Side-chain swaps in a minibinder against a GDSL-type esterase/lipase

The target is a GDSL-type esterase/lipase family protein from Burkholderiales.

Target sequence: STVIWMQGVNDFSENGWASLDEVIQGMTGAIAKLREWVSGVRIIGATLTTAYGSTSAAHGSLEQDNKRKALNDFIRSSQLFDGYVDFDLATRDPASGKLQKQFVPDSTIGGPGDGVHPNRAGYQAMGKAIDLEMLLNPGAK

Starting binder sequence: KIIFFQIIIVVDDLDSDDDDDDDEDEEYFVSLSKKFLKDQLRLTDDPKEKKKLIKQFEEDVIEGREIYRHLKEFYRERKKQ

Predicted structure:
Amino acid sequence: STVIWMQGVNDFSENGWASLDEVIQGMTGAIAKLREWVSGVRIIGATLTTAYGSTSAAHGSLEQDNKRKALNDFIRSSQLFDGYVDFDLATRDPASGKLQKQFVPDSTIGGPGDGVHPNRAGYQAMGKAIDLEMLLNPGAK
Amino acid sequence: KIIFFQIIIVVDDLDSDDDDDDDEDEEYFVSLSKKFLKDQLRLTDDPKEKKKLIKQFEEDVIEGREIYRHLKEFYRERKKQ
Repeated sequence: STVIWMQGVNDFSENGWASLDEVIQGMTGAIAKLREWVSGVRIIGATLTTAYGSTSAAHGSLEQDNKRKALNDFIRSSQLFDGYVDFDLATRDPASGKLQKQFVPDSTIGGPGDGVHPNRAGYQAMGKAIDLEMLLNPGAK
Repeated sequence: KIIFFQIIIVVDDLDSDDDDDDDEDEEYFVSLSKKFLKDQLRLTDDPKEKKKLIKQFEEDVIEGREIYRHLKEFYRERKKQ
């Protein structure tokens, strides 16, 4: 099986105010468990989409965005994963560091637009960012 | 510390259309993610924190389903070519 691992951002905030190193340590342990549970699993790390500039007190600040970006760099480069998909790149406005404006309104989870949860167009862009050749050919990277 | 995460599981058979209306048999990625959630709930004593983790899990499932649905659509479109 191939799994896409989407790490939650709330560990940096409401789920314990973890440091980057604590999240990486927990992620390492959880991935080891997954590899025990599912023999031969391929684990593709997904970068975390931006919440920068949102009204969320927990996620909208520069400090929280710096933790997210650092974790994303780890996801892109770490041998912990068998590959990565860059959801951050697929959904971010590079000029502002925020979600692309067309992905914000009418989000299923975020309602009229919380700046944190993408809408259906954003989820489509994320799905499109997944490399089908990588998924269908286990030796491909 | 307790680290919560999301998983989107890409099934080997992307040809499956078994998105039926009777959801007693949940998707594999949901059942697998629940194993992690169960561990986190076991280590969490505060009922308010438990409810928060469950709500976050439910939101993660919604996101995973949206992304997976679009991935399946892209696979089917490619296969027709």

Every structure here, and every gain, loss or tie, is computed rather than measured.

Is the F36A+I67K variant predicted to bind the target more strongly than the starting design? No, it is predicted to bind more weakly. F36, in the binder's second helix, rests against target W5, A30 and W37, and alanine keeps none of these contacts. In the third helix, lysine at 67 still meets target M6 and Y123 but loses F87 and M126, and the binder shifts. Both swaps plausibly cost hydrophobic packing, and the starting design stays.

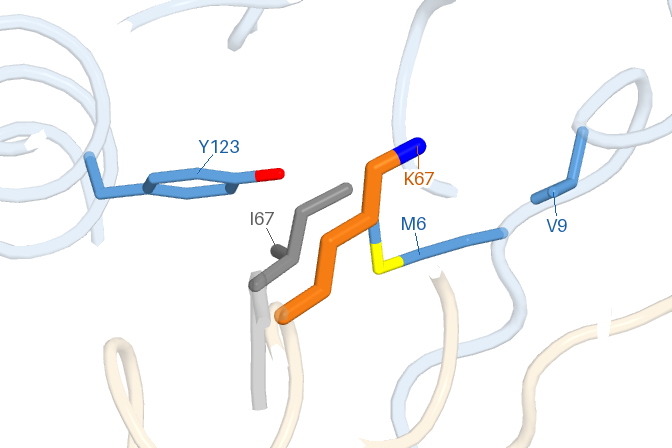
I67K near target M6, V9 and Y123, with the old side chain gray, the new one orange and target residues blue. Throughout, dashed lines are the polar contacts of just the one model drawn; a bond that most other predictions lack is treated as absent in the text.

Should Y28Q+I67L be considered a downgrade from the best design so far? No, it is modelled as essentially a lateral move, and is not kept. Binder Y28 only grazes target S1 and V38, so glutamine has little to lose. Leucine at 67 retains only target Y123 among isoleucine's partners, which suggests that some packing can be spared if the side chain stays hydrophobic.

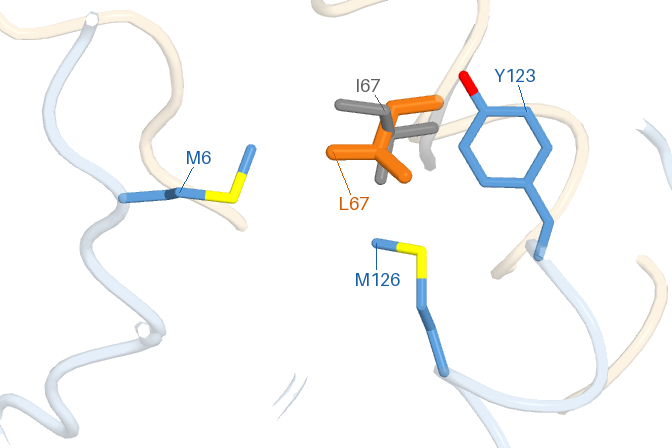
I67L beside target M6, Y123 and M126.

Is Q6L+L32Q expected to be affinity-enhancing or affinity-reducing? It is expected to be reducing, and is dropped. Leucine at binder loop position 6 turns a glancing contact with target W5 into packing. In the second helix, however, L32 lies against target L34, whereas glutamine only skims L34 and W37. A polar group on this oily patch may outweigh the added packing, though the step does not separate the swaps.

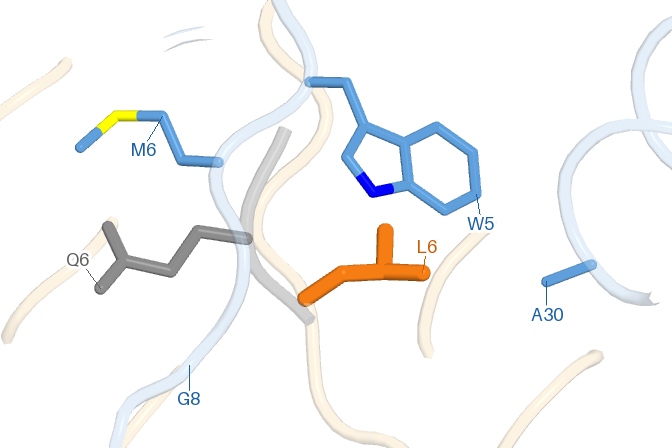
Q6L with target W5, M6, G8 and A30.

What is the predicted consequence of I2T+H70W for target engagement? Probably no change, so the starting design stands. Binder loop residue I2 has no lasting contact, and threonine merely brushes target D11. Tryptophan at 70, in the third helix, leans on target Y123 and Q124 just as histidine does, so the larger ring finds no new partner.

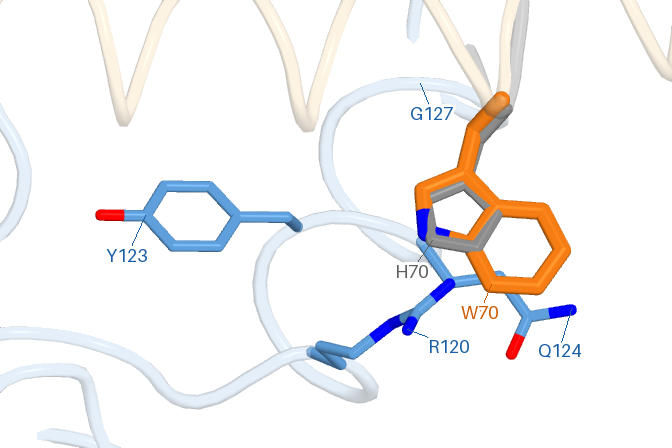
H70W with target R120, Y123, Q124 and G127.

Is the K52V+I67F variant predicted to bind more strongly? No, it appears comparable and is set aside. K52, in the binder's third helix, lies against target E14 and hydrogen-bonds to its backbone, while valine does neither. Phenylalanine at 67 keeps isoleucine's contacts with target M6, F87, Y123 and M126. Unless the swaps offset each other, this hydrophobic site accepts a ring and the E14 bond is dispensable.

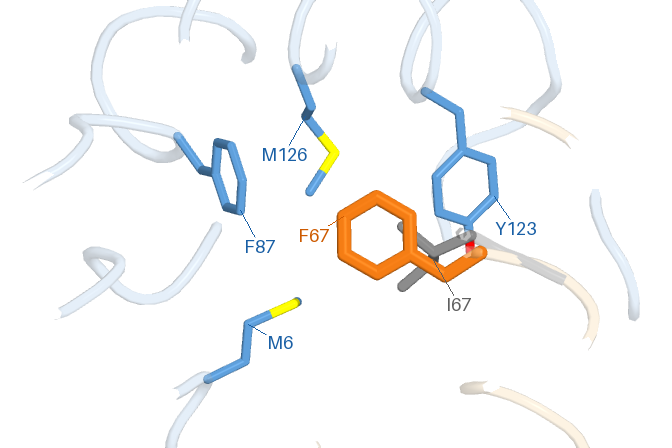
I67F among target M6, F87, Y123 and M126.

Should L53A+E59D count as a downgrade from the best design so far? No, the prediction is a sideways move, and neither swap is retained. Both shorten side chains in the binder's third helix. Position 53 loses a faint contact with target N15, and position 59 no longer reaches target I109. Neither contact seems to bear much load.

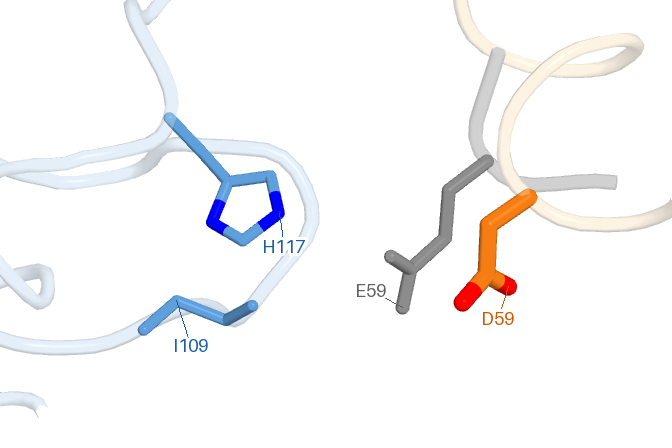
E59D near target I109 and H117.

Is I7F+F36G expected to enhance or reduce affinity? It is expected to reduce it greatly, and is discarded. Beforehand, I7 in the binder's strand lightly touches target I4 and M6, while binder F36 covers target W5, A30 and W37. The variant cannot be placed reliably, so its contacts are unknown. Glycine removes the ring and tends to destabilize helices, a likely cause, although extra bulk at 7 could contribute.

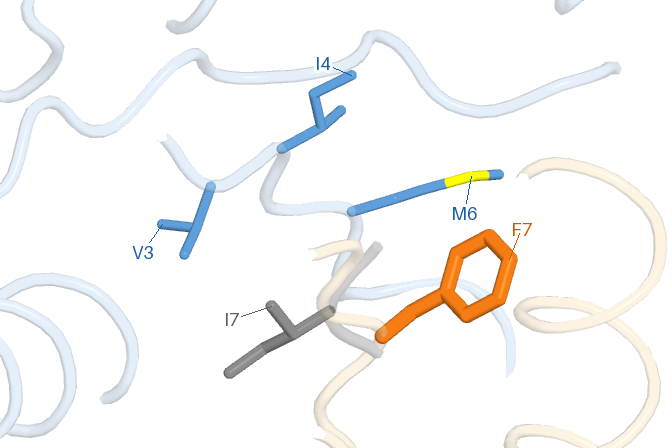
I7F with target V3, I4 and M6.

What is I8N+Y28L predicted to do to target engagement? It probably weakens it, so the starting design remains. In the binder's strand, I8 grazes target V3 and I4, and asparagine grazes I4 and M6. Leucine at 28 loses tyrosine's faint contacts, as glutamine does without evident harm. Suspicion therefore leans toward I8N, since asparagine suits strands less well than isoleucine, but the contacts explain little.

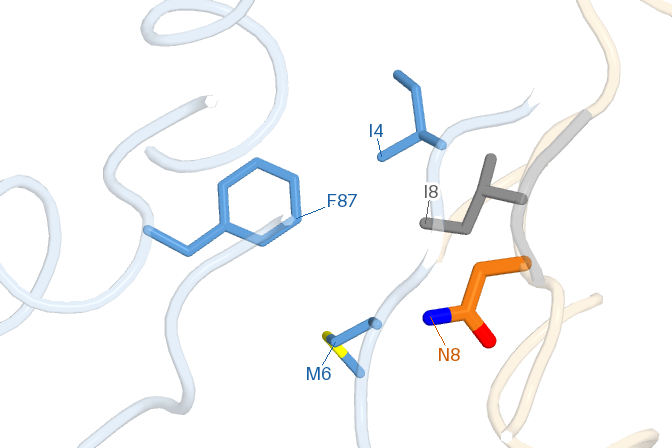
I8N with target I4, M6 and F87.

Is the K1Y+E66K variant predicted to bind more strongly? No, it comes out about level and is not adopted. Binder K1 forms a salt bridge with target E22 and a hydrogen bond to the G16 backbone, whereas tyrosine lies along target G26, G29, A30 and K33. In the third helix, E66K trades a salt bridge with target R120 for a hydrogen bond to T108. Binder D39 also loses its bridge to target K33. Gains and losses may cancel.

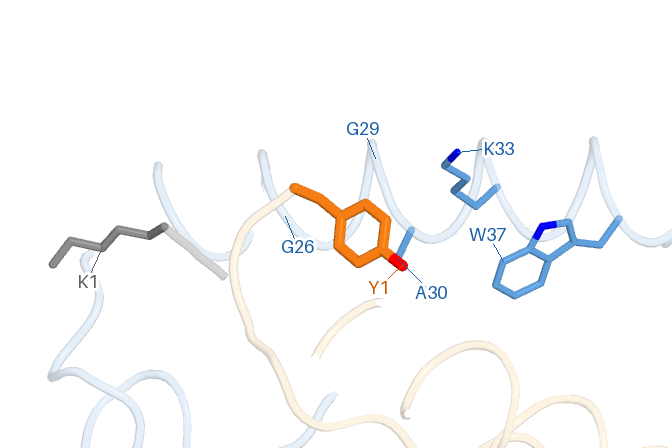
K1Y with target G26, G29, A30, K33 and W37.

Should I2H+F74Y be considered a downgrade from the best design so far? No, it is a predicted upgrade, and both swaps are carried forward. Binder position 2 has no stable target contact with either side chain. In the third helix, F74 meets target Q124, G127 and K128, while tyrosine meets K128 and L132. A ring with a polar tip may suit this mix of charged and oily neighbours, but an indirect effect of I2H cannot be excluded.

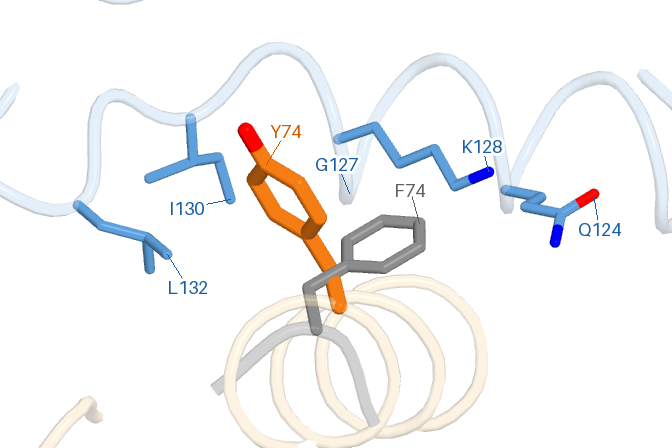
F74Y with target Q124, G127, K128, I130 and L132.

Is L32I+L71P expected to be affinity-enhancing or affinity-reducing? It is expected to be sharply reducing, and is rejected. In the best design so far, binder L32 sits against target L34 and V38, and binder L71 against target I130 and L135. No trustworthy arrangement emerges for the variant. Proline lacks the backbone hydrogen that helical bonding needs, so disruption of the third helix is a likely reason, with L32I possibly adding to it.

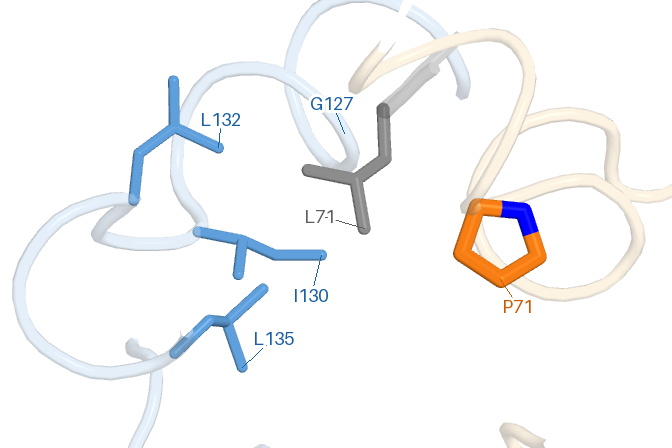
L71P overlaid on the earlier design's pose, near target G127, I130, L132 and L135.

What consequence is predicted for target engagement with Y28F+E63G? Probably weaker engagement, so neither swap stays. E63, in the binder's third helix, contacts target I109 and hydrogen-bonds to Y123, while glycine hardly reaches Y123. Phenylalanine at 28 settles onto target V38, but binder F5 loses its hydrogen bonds to target Q7 and G8. The Y123 bond also vanishes in the neutral K52V+I67F step, so lost I109 packing or a looser helix may matter more.

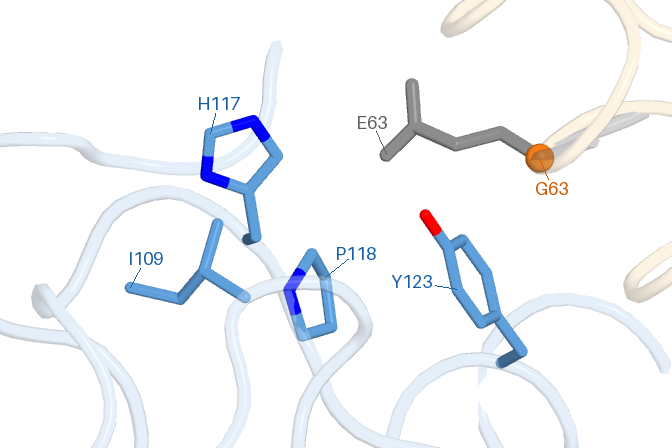
E63G with target I109, H117, P118 and Y123.

Is the Q6P+D15L variant predicted to bind more strongly? Yes, it is, and both swaps join I2H+F74Y in the best design so far. Proline at binder position 6 rests on target W5, as glutamine by now does, and position 15 in the first helix has no settled contact either way. Elsewhere, binder F4 takes over from F5 in hydrogen-bonding to target Q7, binder E66 reaches target T108, and binder E73 gains a salt bridge with target R120. Proline may stiffen the loop favorably, though leucine could also help by stabilizing its helix.

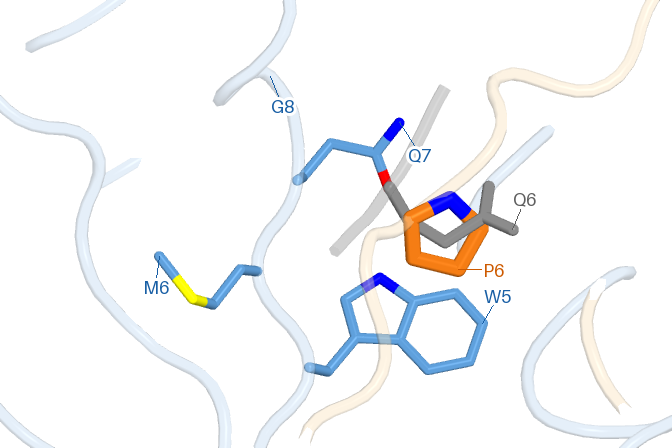
Q6P with target W5, M6, Q7 and G8.

Should Q56N+L71A count as a downgrade from the best design so far? Yes, a large predicted downgrade, and it is dropped. Both positions are in the binder's third helix and now touch the target only lightly. Asparagine at 56 packs against target N10, while alanine at 71 meets G127 but lacks leucine's reach toward Y123, M126 and I130. Binder F4 loses its bond to target Q7, and binder I9 and L32 lose their packing on target M6 and L34, respectively. The cost may lie in this wider rearrangement.

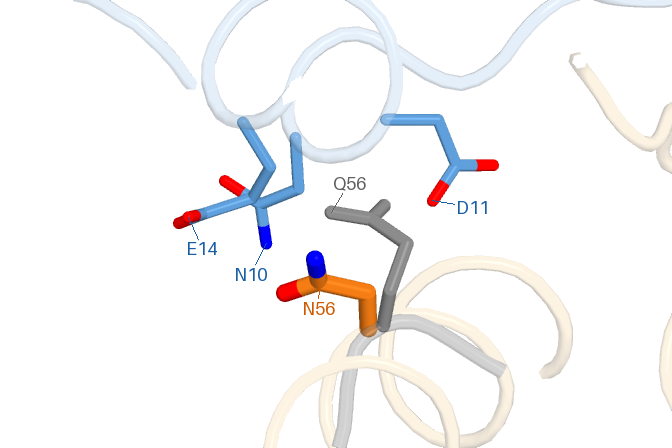
Q56N near target N10, D11 and E14.

Is L37M+Q56N expected to enhance or reduce affinity? It is expected to reduce it greatly, leaving the best design so far unchanged. Binder position 37, in the second helix, has no persistent target contact before or after. Glutamine at 56 brushes target N10 and E14, and asparagine only N10. Binder F4 again loses its bond to target Q7. The repeat casts suspicion on Q56N, but it is never tested alone, and its own contacts hardly explain so large a fall.

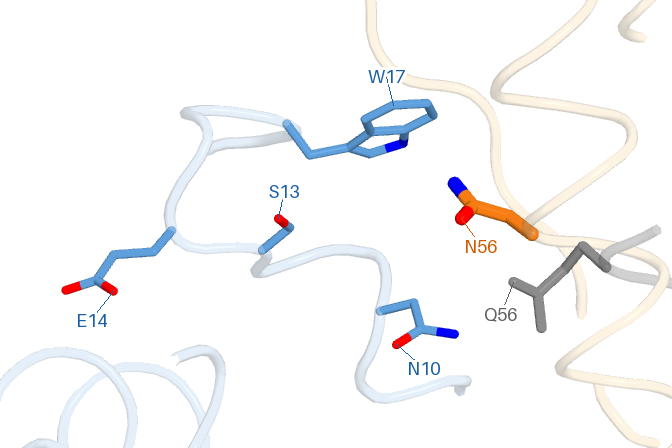
Q56N near target N10, S13, E14 and W17.

What is the predicted consequence of Y28R+E66N for target engagement? Probably weaker engagement, and the pair is left behind. Arginine at binder position 28 loses a slight contact with target V38. Binder E66 lies against target T108 and I109, whereas asparagine contacts and hydrogen-bonds to Y123. Leaving that target loop may cost something, but both positions accept other swaps in neutral steps, so the cause is uncertain.

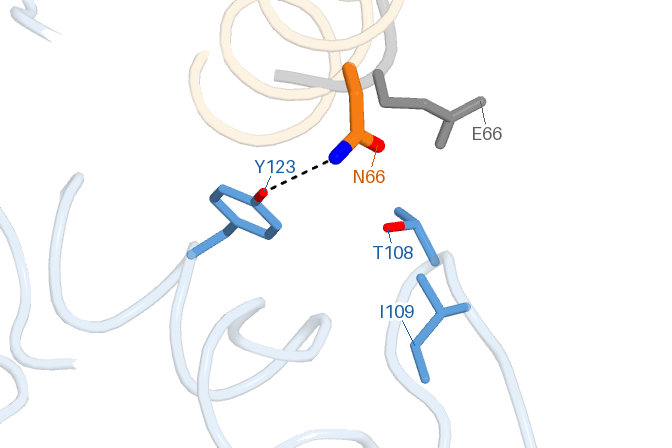
E66N with target T108, I109 and Y123.

Is the I7V+I67R variant predicted to bind more strongly? No, it is predicted to bind far more weakly, and is not kept. Valine at binder position 7 preserves the backbone hydrogen bond with target M6 and adds packing there. Arginine at 67 keeps target M6 and Y123 and adds a hydrogen bond to T49, while binder F4 loses its bond to target Q7. As with I67K, a charge in this hydrophobic site is the likely liability, and the new bond may not repay the cost of shedding water.

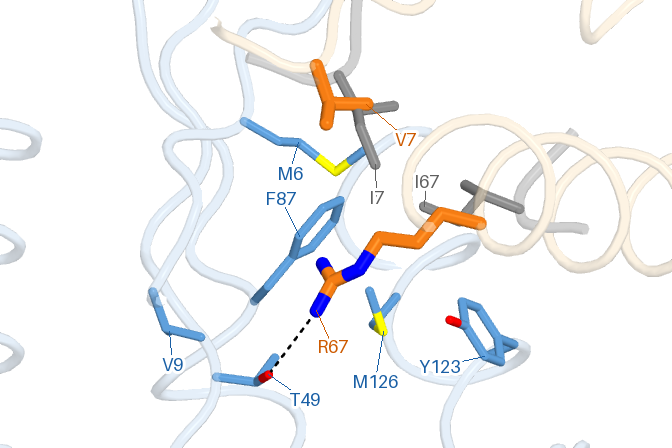
I67R and I7V with target M6, V9, T49, F87, Y123 and M126.

The overall best design carries I2H+Q6P+D15L+F74Y. It is predicted to be far better than the start, and its interface is modelled with confidence.

Final binder sequence: KHIFFPIIIVVDDLLSDDDDDDDEDEEYFVSLSKKFLKDQLRLTDDPKEKKKLIKQFEEDVIEGREIYRHLKEYYRERKKQ

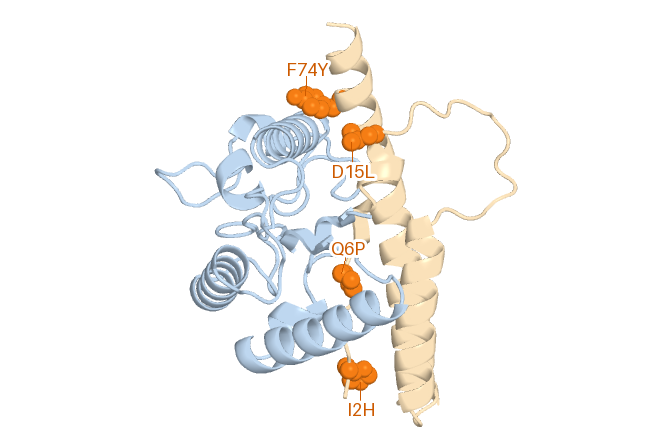
The whole final complex, with the target pale blue, the binder pale orange and side chains that differ from the start as orange spheres.

The predictions favor a binder that pairs with the target's first strand and sets helices on the nearby hydrophobic surfaces. Binder I7, I9 and V11 form backbone hydrogen bonds with target M6, I4 and T2, and binder I8 covers target V3, so strand-forming hydrophobic residues seem suitable. Just before them, binder P6 rests on target W5, and the backbone of binder F4 bonds to target Q7.

In the binder's second helix, the predictions favor leucine at 32 against target L34 and an aromatic ring at 36 against target W5, A30 and W37. In the third, they favor a hydrophobic residue at 67 against target M6 and Y123, glutamates at 63 and 66 by target I109, and keeping Q56 and L71. Binder Y74 lies by target K128, while salt bridges link binder D39 to target K33 and binder E73 and E77 to target R120.

Because the swaps come in pairs, each warning is an inference. The predictions argue against a positive charge at binder position 67, polar residues at 8 and 32, smaller side chains at 36, 56, 63 and 71, and glycine or proline within the contacting helices.